# Reading an antibody interface on a luciferase domain, edit by edit

The target is a luciferase domain-containing protein from Actinomycetes, and the binder is an antibody Fv.

Target sequence: MLNLPRREGAAPRVFGPAPHGQGSQISPIMIQEELWERMRALPYVYMAPTLVSVPHARALFLPEGIGTGPAAAFQRGREWGHIHPHHDGSLHVTLPPEAEAEVIAAGWGVHHPVQDVTLVYGPRNSEELETVWQIVQTSYRYAIGAK

Starting Fv: VH: EVQLVESGGGLVQPGGSLRLSCAASGFTFSFRDMNWVRQAPGKGLEWVGEIEYDKDGYTTHYAESVKGRFTISRDDSKNSLYLQMNSLKTEDTAVYYCARDGWDYSPSSGVYITMYPWGQGTTVTVSS VL: DIVMTQTPLSLSVTPGQPASISCKSSQSLQLVPGITELNWVLQKPGQSPQRLIYEVSNRASGVPDRFSGSGSGTDFTLKISRVEAEDVGVYYCMQDRGNPTFGQGTKLEIK

Folding the sequences together gives this model.
Amino acid sequence: MLNLPRREGAAPRVFGPAPHGQGSQISPIMIQEELWERMRALPYVYMAPTLVSVPHARALFLPEGIGTGPAAAFQRGREWGHIHPHHDGSLHVTLPPEAEAEVIAAGWGVHHPVQDVTLVYGPRNSEELETVWQIVQTSYRYAIGAK
Amino acid sequence: EVQLVESGGGLVQPGGSLRLSCAASGFTFSFRDMNWVRQAPGKGLEWVGEIEYDKDGYTTHYAESVKGRFTISRDDSKNSLYLQMNSLKTEDTAVYYCARDGWDYSPSSGVYITMYPWGQGTTVTVSS
Amino acid sequence: DIVMTQTPLSLSVTPGQPASISCKSSQSLQLVPGITELNWVLQKPGQSPQRLIYEVSNRASGVPDRFSGSGSGTDFTLKISRVEAEDVGVYYCMQDRGNPTFGQGTKLEIK
Repeated sequence: MLNLPRREGAAPRVFGPAPHGQGSQISPIMIQEELWERMRALPYVYMAPTLVSVPHARALFLPEGIGTGPAAAFQRGREWGHIHPHHDGSLHVTLPPEAEAEVIAAGWGVHHPVQDVTLVYGPRNSEELETVWQIVQTSYRYAIGAK
Repeated sequence: EVQLVESGGGLVQPGGSLRLSCAASGFTFSFRDMNWVRQAPGKGLEWVGEIEYDKDGYTTHYAESVKGRFTISRDDSKNSLYLQMNSLKTEDTAVYYCARDGWDYSPSSGVYITMYPWGQGTTVTVSS
Repeated sequence: DIVMTQTPLSLSVTPGQPASISCKSSQSLQLVPGITELNWVLQKPGQSPQRLIYEVSNRASGVPDRFSGSGSGTDFTLKISRVEAEDVGVYYCMQDRGNPTFGQGTKLEIK
């Protein structure tokens, strides 16, 4: 069973698929920035313009030759995840299929209707930040090929 | 309950062939990388190879000692992993285990864990 | 291939006493800062191998807290604070930084 706590309340409104994102229960900006600072500090991760999302999404890449993660752990090229602009605050990340199923079952996200990525809802508070951070770390470990 | 059950072991002469099977249950087999590991009598563990899960193809990796002679395959519709062993040598005599790779969702962030669980093993004897 | 070297290859321990097993790798097992791909596996007599420790120091589910792992880079240690009769078996370190390889094994016996 999933060790993630169940997300409280109703699921947020999700719009899409083009663009695909979160339209209600938006993560407070200070929480979004805390999450972003953690994400960009992950080893070897670098920022570059997203290859797959809207222009103001902030995308994270791993350099060529770093890690042993499978091709499925990347959205395009070396981009493994991104956070959507502040009015949205949700994320698209890659997850192993069983991890995605558990994220969805606990109410933290949905599968992208077209692409093989997971939409993860932006955290509403510090407690939810820790849960979403756990999900992001799972995506990072998938991309880096941690075993 | 997660179970892995190996079968197909037996006695074979050097130069012969044998096909091992591993029947999986209690988890989503198609989402997991799978390994073969062997143990010669009175010896330690030796990784034989792996087959990755994949959307369009199954990447395989092999130990140098078996490259070109052994082939790993899987049938996700049957929850089954296979090891085709050709050109068998006496040094291939061992108990053969299948082992699952996979994500473990402990109280912290998810962790990919190699070789958990292991099957009970099937014995291959290569002898003239 | 990454060569894994265990010492000692055999231990005989009085119940209740500590035990320590060393594992050295021929190359660093660090994948990235904070992630090092060193595992410990236990094979009890007549049984298939089972997971004990992953990523140097994390106990697998159901493993008692008397087991602890430590180390970094190329040098790693498994400790059992109080050996019990159920701990008999062969302990292997295993790396999966590259193609998986195992140490020679350390046979733990009760005196």

Every structure and binding outcome here comes from a computational prediction, and none is measured. Binder residues carry HC or LC for the heavy or light chain, while residues without a chain label belong to the target. Numbering runs sequentially along each chain and follows no antibody scheme.

The site spans several helices and their neighbouring loops. In the starting design, HC F31 and HC R32 of CDR-H1 meet the helical residues P97 and E98. CDR-H3 stretches from that patch to the helix carrying Q134, T138, R141 and Y142. CDR-L1 covers a hydrophobic patch formed by P43, Y44 and I144, and also reaches the target's last residues, A146 and K147.

Each design is compared with its parent, meaning the best design so far.

## 1. LC V32→M

Once LC V32→M is in the sequence, predicted affinity is lower. In the parent, this CDR-L1 valine rests against P43, Y44 and I144. The methionine design has no reliably placed complex, so its contacts are unknown. Methionine is also hydrophobic, which suggests that its length or flexibility is the trouble. Valine stays.

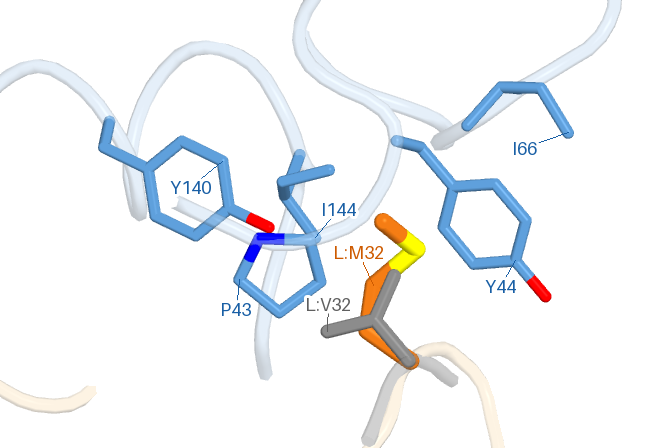
LC V32→M near P43, Y44 and I144, with the old side chain in gray, the new one in orange and target residues in blue. Here and below, any dashes link polar atoms that lie close in one sampled model; the text follows the consensus of the predictions, so the two can differ.

## 2. LC E37→Y

The binder bearing LC E37→Y is predicted to underperform the parent. The CDR-L1 glutamate lies against A146 and K147 and hydrogen-bonds to the K147 backbone. With tyrosine, the binding geometry becomes uncertain. A rigid aromatic ring may be too bulky to sit beside the target's tail, and the edit is dropped.

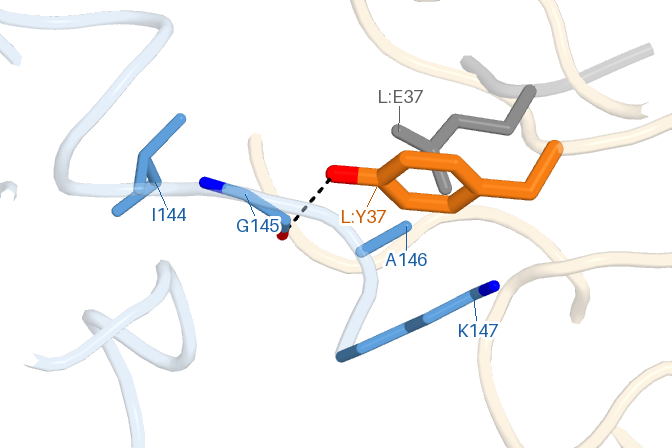
LC E37→Y beside target residues I144 through K147.

## 3. HC F31→M

The HC F31→M variant is expected to keep roughly the parent's affinity. Phenylalanine in CDR-H1 touches P97 and E98, whereas methionine reaches only P97. The hydrogen bond from HC Y53 to Y142 also disappears, at little apparent cost. A nonpolar contact with P97 may be enough here, but with no gain, the parent stands.

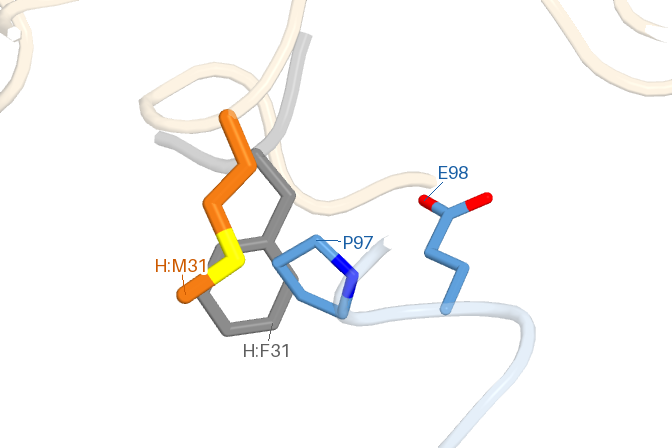
HC F31→M with target P97 and E98.

## 4. LC P33→F

Against the parent, the computed outcome for LC P33→F is a loss. This CDR-L1 proline sits on P43 and Y44, and the phenylalanine design yields no trustworthy arrangement. Proline is compact and restricts the backbone, so the edit could both loosen the loop and crowd the patch. Proline is retained.

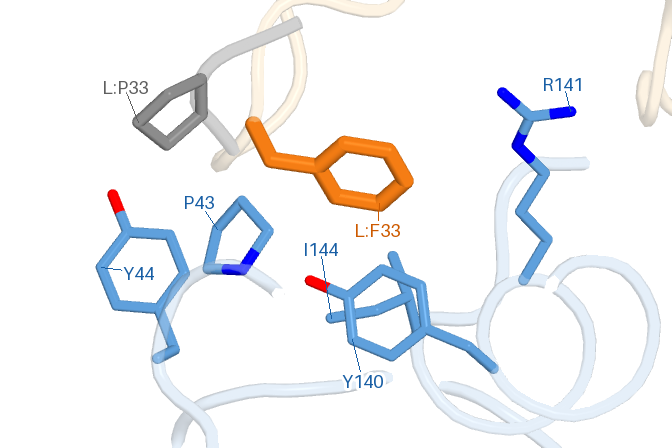
LC P33→F near target P43, Y44, Y140, R141 and I144.

## 5. LC E37→F

With LC E37→F in place, modelled affinity falls. As with tyrosine, no dependable complex emerges to compare with the glutamate's hold on A146 and K147. The ring fares poorly with or without a hydroxyl, which points toward its bulk or shape. The starting design is still the parent.

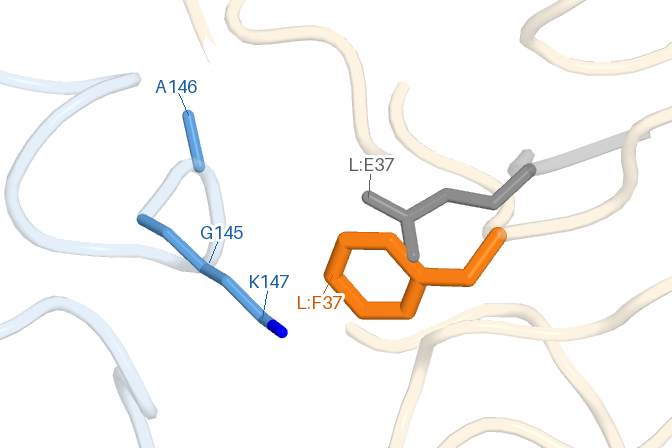
LC E37→F beside target G145, A146 and K147.

## 6. HC D56→K

The design carrying HC D56→K outperforms the parent by a wide margin in the prediction. The aspartate, in CDR-H2, makes no consistent contact with the target, while lysine reaches the loop residue P70. Its long hydrocarbon stem plausibly suits the proline ring. That contact seems modest for so large a gain, so the charge reversal or a shift in how the Fv sits may contribute. This design becomes the parent.

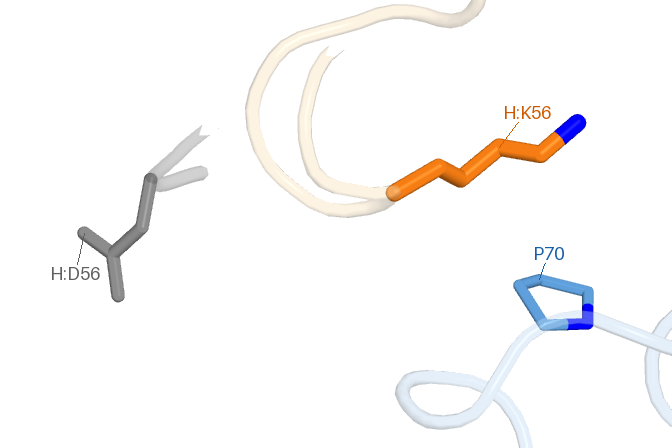
HC D56→K with target P70, the old binder overlaid on the new pose.

## 7. HC I113→T

The HC I113→T variant is predicted to gain affinity. Isoleucine at this CDR-H3 position has no lasting contact with the target. Threonine lies against K147, and their backbones form a hydrogen bond. Since that bond does not use the hydroxyl, the smaller side chain may simply let the loop approach the tail.

The rest of the loop adjusts too. HC W103 gains a backbone hydrogen bond with M1, HC Y105 moves from M1 to Q134, HC V111 moves from R141 to T138, and HC Y112 leaves K147. The edit is carried forward alongside HC D56→K.

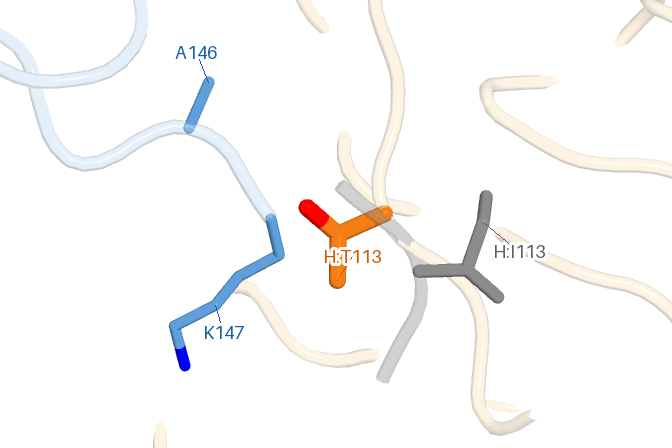
HC I113→T next to target A146 and K147.

## 8. LC E37→Y

Set against the updated parent, the predicted outcome for LC E37→Y is a large loss. Glutamate still touches K147 and bonds to its backbone, and tyrosine again leaves the complex poorly defined. Now that HC T113 also engages K147, crowding the tail may disturb both chains. Glutamate stays.

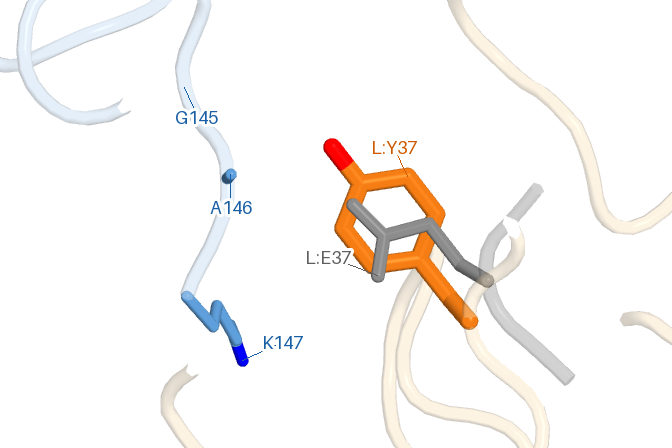
LC E37→Y with target G145, A146 and K147.

## 9. LC D96→R

Once LC D96→R is introduced, computed affinity is higher. Both the old and the new CDR-L3 residue touch K147, but arginine brings a positive charge close to that lysine, which would ordinarily be unfavorable. The local contact therefore does not explain the gain.

Changes in CDR-H3 may matter more. HC W103 gives up its bond with M1 and settles against R141 and Y142, HC Y105 trades Q134 for N3, and HC V111 leaves T138. LC D96→R joins HC D56→K and HC I113→T in the parent.

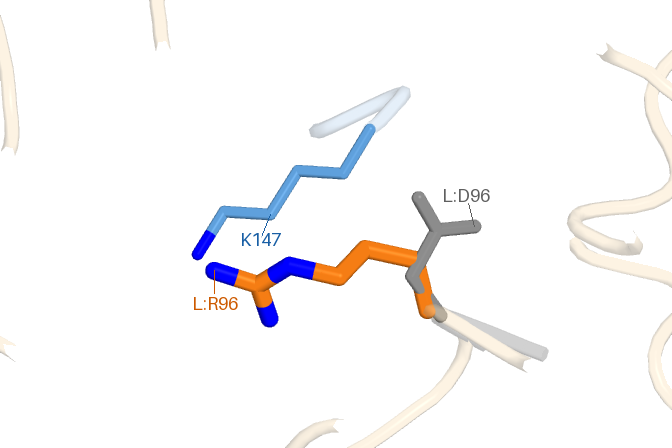
LC D96→R beside target K147.

## 10. HC K55→V

The binder with HC K55→V is predicted to fall far short of the parent. This CDR-H2 lysine forms a salt bridge with D116. Valine, short and uncharged, leans on P97 instead, and the backbone hydrogen bond from HC P107 to Q134 also goes. New packing, including LC P33 against Y44, apparently cannot replace these polar interactions. Lysine is kept.

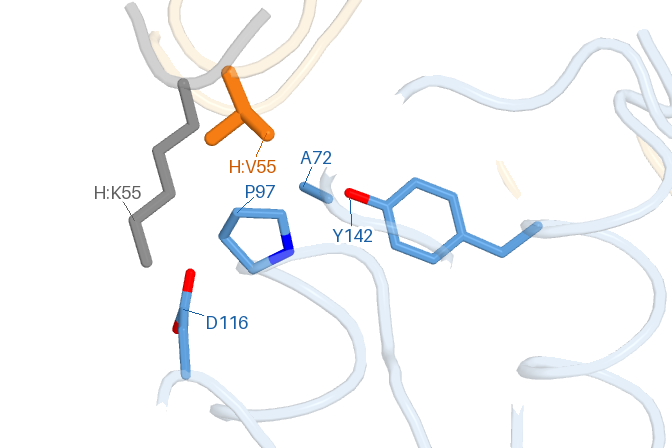
HC K55→V among target A72, P97, D116 and Y142.

## 11. HC Y112→W

The HC Y112→W variant holds about the same modelled affinity as the parent. In the current parent this CDR-H3 tyrosine is back against K147, while tryptophan only grazes R141. Meanwhile HC W103 shifts from R141 and Y142 to L2 and A99. Either the tyrosine contact contributes little or the rearrangement offsets its loss. The edit is not adopted.

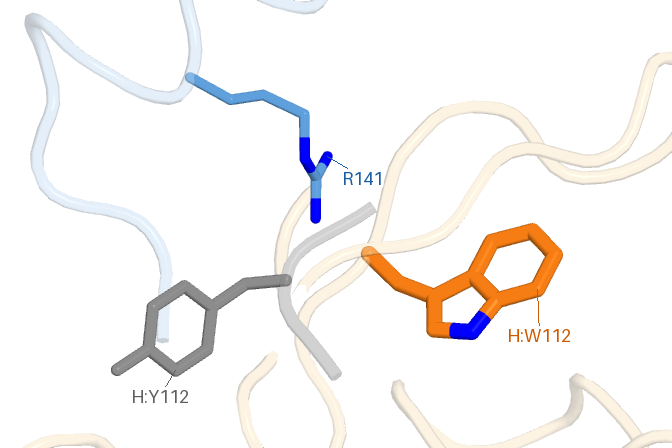
HC Y112→W with target R141, the old binder superposed on the new pose.

## 12. HC Y53→N

Relative to the parent, HC Y53→N comes out as a predicted loss. The CDR-H2 tyrosine rests on P97, which the shorter asparagine hardly reaches. HC W103 also loses R141 and Y142, though it gains a backbone bond with M1. Aromatic rings often pair well with proline, and a small amide probably offers too little surface. Tyrosine remains.

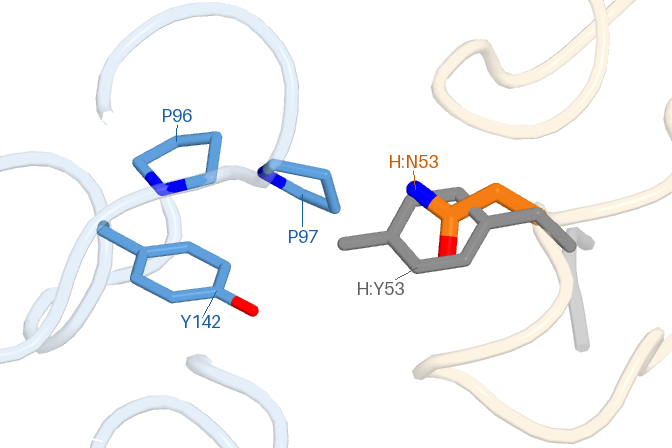
HC Y53→N near target P96, P97 and Y142.

## 13. LC E37→Q

With LC E37→Q in the sequence, expected affinity is essentially unchanged. Glutamine reproduces the packing against A146 and K147 and the hydrogen bond to the K147 backbone. Elsewhere, HC S106 adds a backbone bond to Q134. Glutamine is neutral but nearly the same shape as glutamate, so reach and hydrogen bonding seem to matter more here than charge. The parent keeps its glutamate.

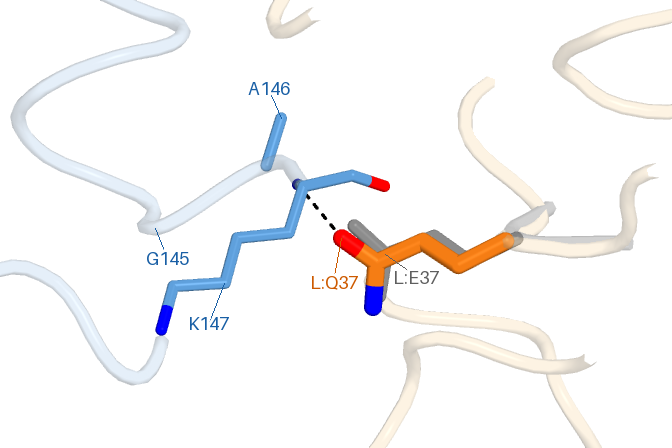
LC E37→Q alongside target G145, A146 and K147.

## 14. LC V32→K

The design bearing LC V32→K is predicted to perform far worse than the parent. Valine nestles against Y44 and I144, while the lysine design cannot be positioned with any certainty. Like methionine, lysine is long and flexible, and it also brings charge to a nonpolar surface. Both results fit a preference for a compact hydrophobic residue, and valine stays.

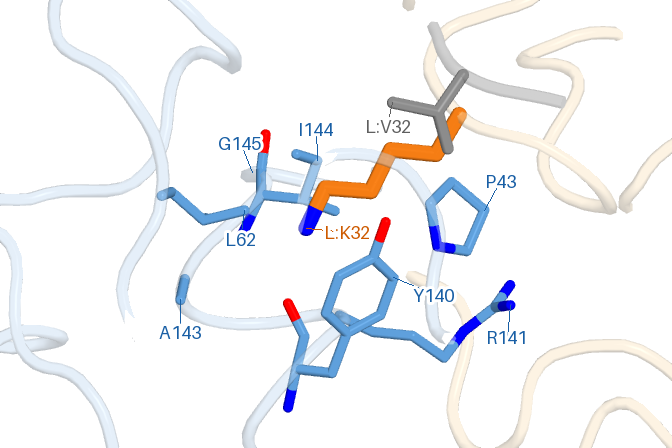
LC V32→K laid onto the earlier design's pose, near target P43, Y140, R141 and I144.

## 15. HC R32→N

The HC R32→N variant is expected to lose affinity. The CDR-H1 arginine forms a salt bridge with E98, which asparagine replaces with a hydrogen bond. HC Y53 also comes off P97, HC W103 leaves R141 and Y142, and HC K56 ends up near the like-charged K147. The charge pair may help position the heavy chain as a whole. Arginine is retained.

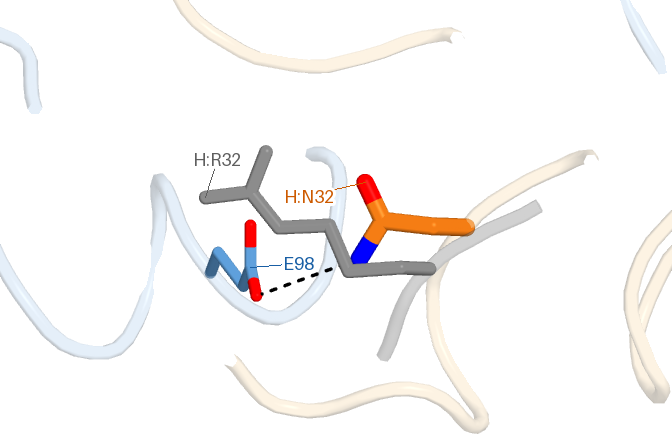
HC R32→N with target E98.

## 16. LC E37→S

Compared with the parent, the modelled result for LC E37→S is a loss. Serine still hydrogen-bonds to the K147 backbone but lacks the glutamate's packing against A146 and K147. Taken together, the edits here suggest a size window: serine is too short, the aromatic rings are too bulky, and glutamate and glutamine fit. The parent is unchanged.

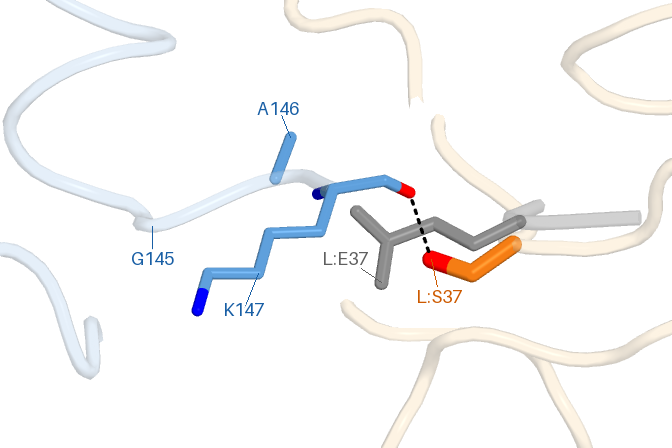
LC E37→S next to target G145, A146 and K147.

## 17. HC P107→L

Once HC P107→L is made, predicted affinity drops. The backbone of this CDR-H3 proline hydrogen-bonds to Q134, whereas leucine finds no stable contact. The backbone bond from HC G110 to T138 is lost as well, and HC W103 moves from R141 and Y142 to A99. Proline probably holds the loop in a shape that matches this helix, and it stays.

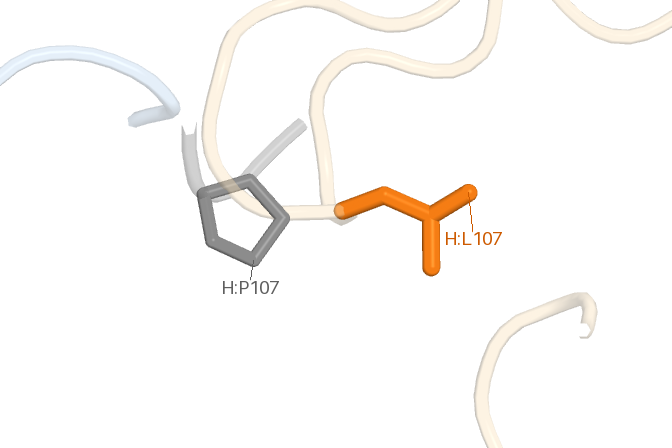
HC P107→L with the old binder overlaid on the new pose and no target residue near enough to draw.

## The resulting design

The best design overall is design 9, which carries HC D56→K/HC I113→T/LC D96→R. It is predicted to bind far better than the starting Fv, and its interface is modelled with confidence.

Final Fv: VH: EVQLVESGGGLVQPGGSLRLSCAASGFTFSFRDMNWVRQAPGKGLEWVGEIEYDKKGYTTHYAESVKGRFTISRDDSKNSLYLQMNSLKTEDTAVYYCARDGWDYSPSSGVYTTMYPWGQGTTVTVSS VL: DIVMTQTPLSLSVTPGQPASISCKSSQSLQLVPGITELNWVLQKPGQSPQRLIYEVSNRASGVPDRFSGSGSGTDFTLKISRVEAEDVGVYYCMQRRGNPTFGQGTKLEIK

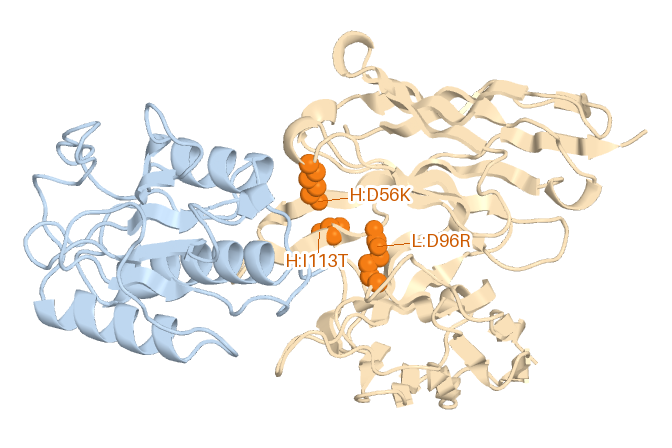
The whole final complex, with the target in pale blue, the binder in pale orange and side chains that differ from the start as orange spheres.

## What this target wants from a binder

On the heavy chain, the predictions favor positive side chains facing the target's acids, with HC K55 at D116 and HC R32 at E98. They strongly prefer lysine to aspartate at HC position 56, beside P70, and prefer the ring of HC Y53 to a small amide against P97. In CDR-H3, backbone placement appears important: HC P107 bonds to Q134, and threonine does better than isoleucine at HC position 113. HC W103, HC Y105 and the salt bridge from LC E55 to R141 also feature in the modelled interface, though no edit tests them directly.

On the light chain, the predictions favor compact nonpolar residues, LC V32 and LC P33, over P43, Y44 and I144. LC position 37 suits glutamate or glutamine, long enough to lie along the tail while bonding to its backbone. Arginine is preferred to aspartate at LC position 96, for reasons the contacts leave unclear. There is some freedom at HC position 31, which tolerates methionine, and HC position 112, which tolerates tryptophan.

The same predictions argue against long, bulky or charged replacements on the hydrophobic patch, aromatic or very short side chains at LC position 37, and edits that remove the heavy chain's salt bridges, the ring of HC Y53 or the rigidity of HC P107.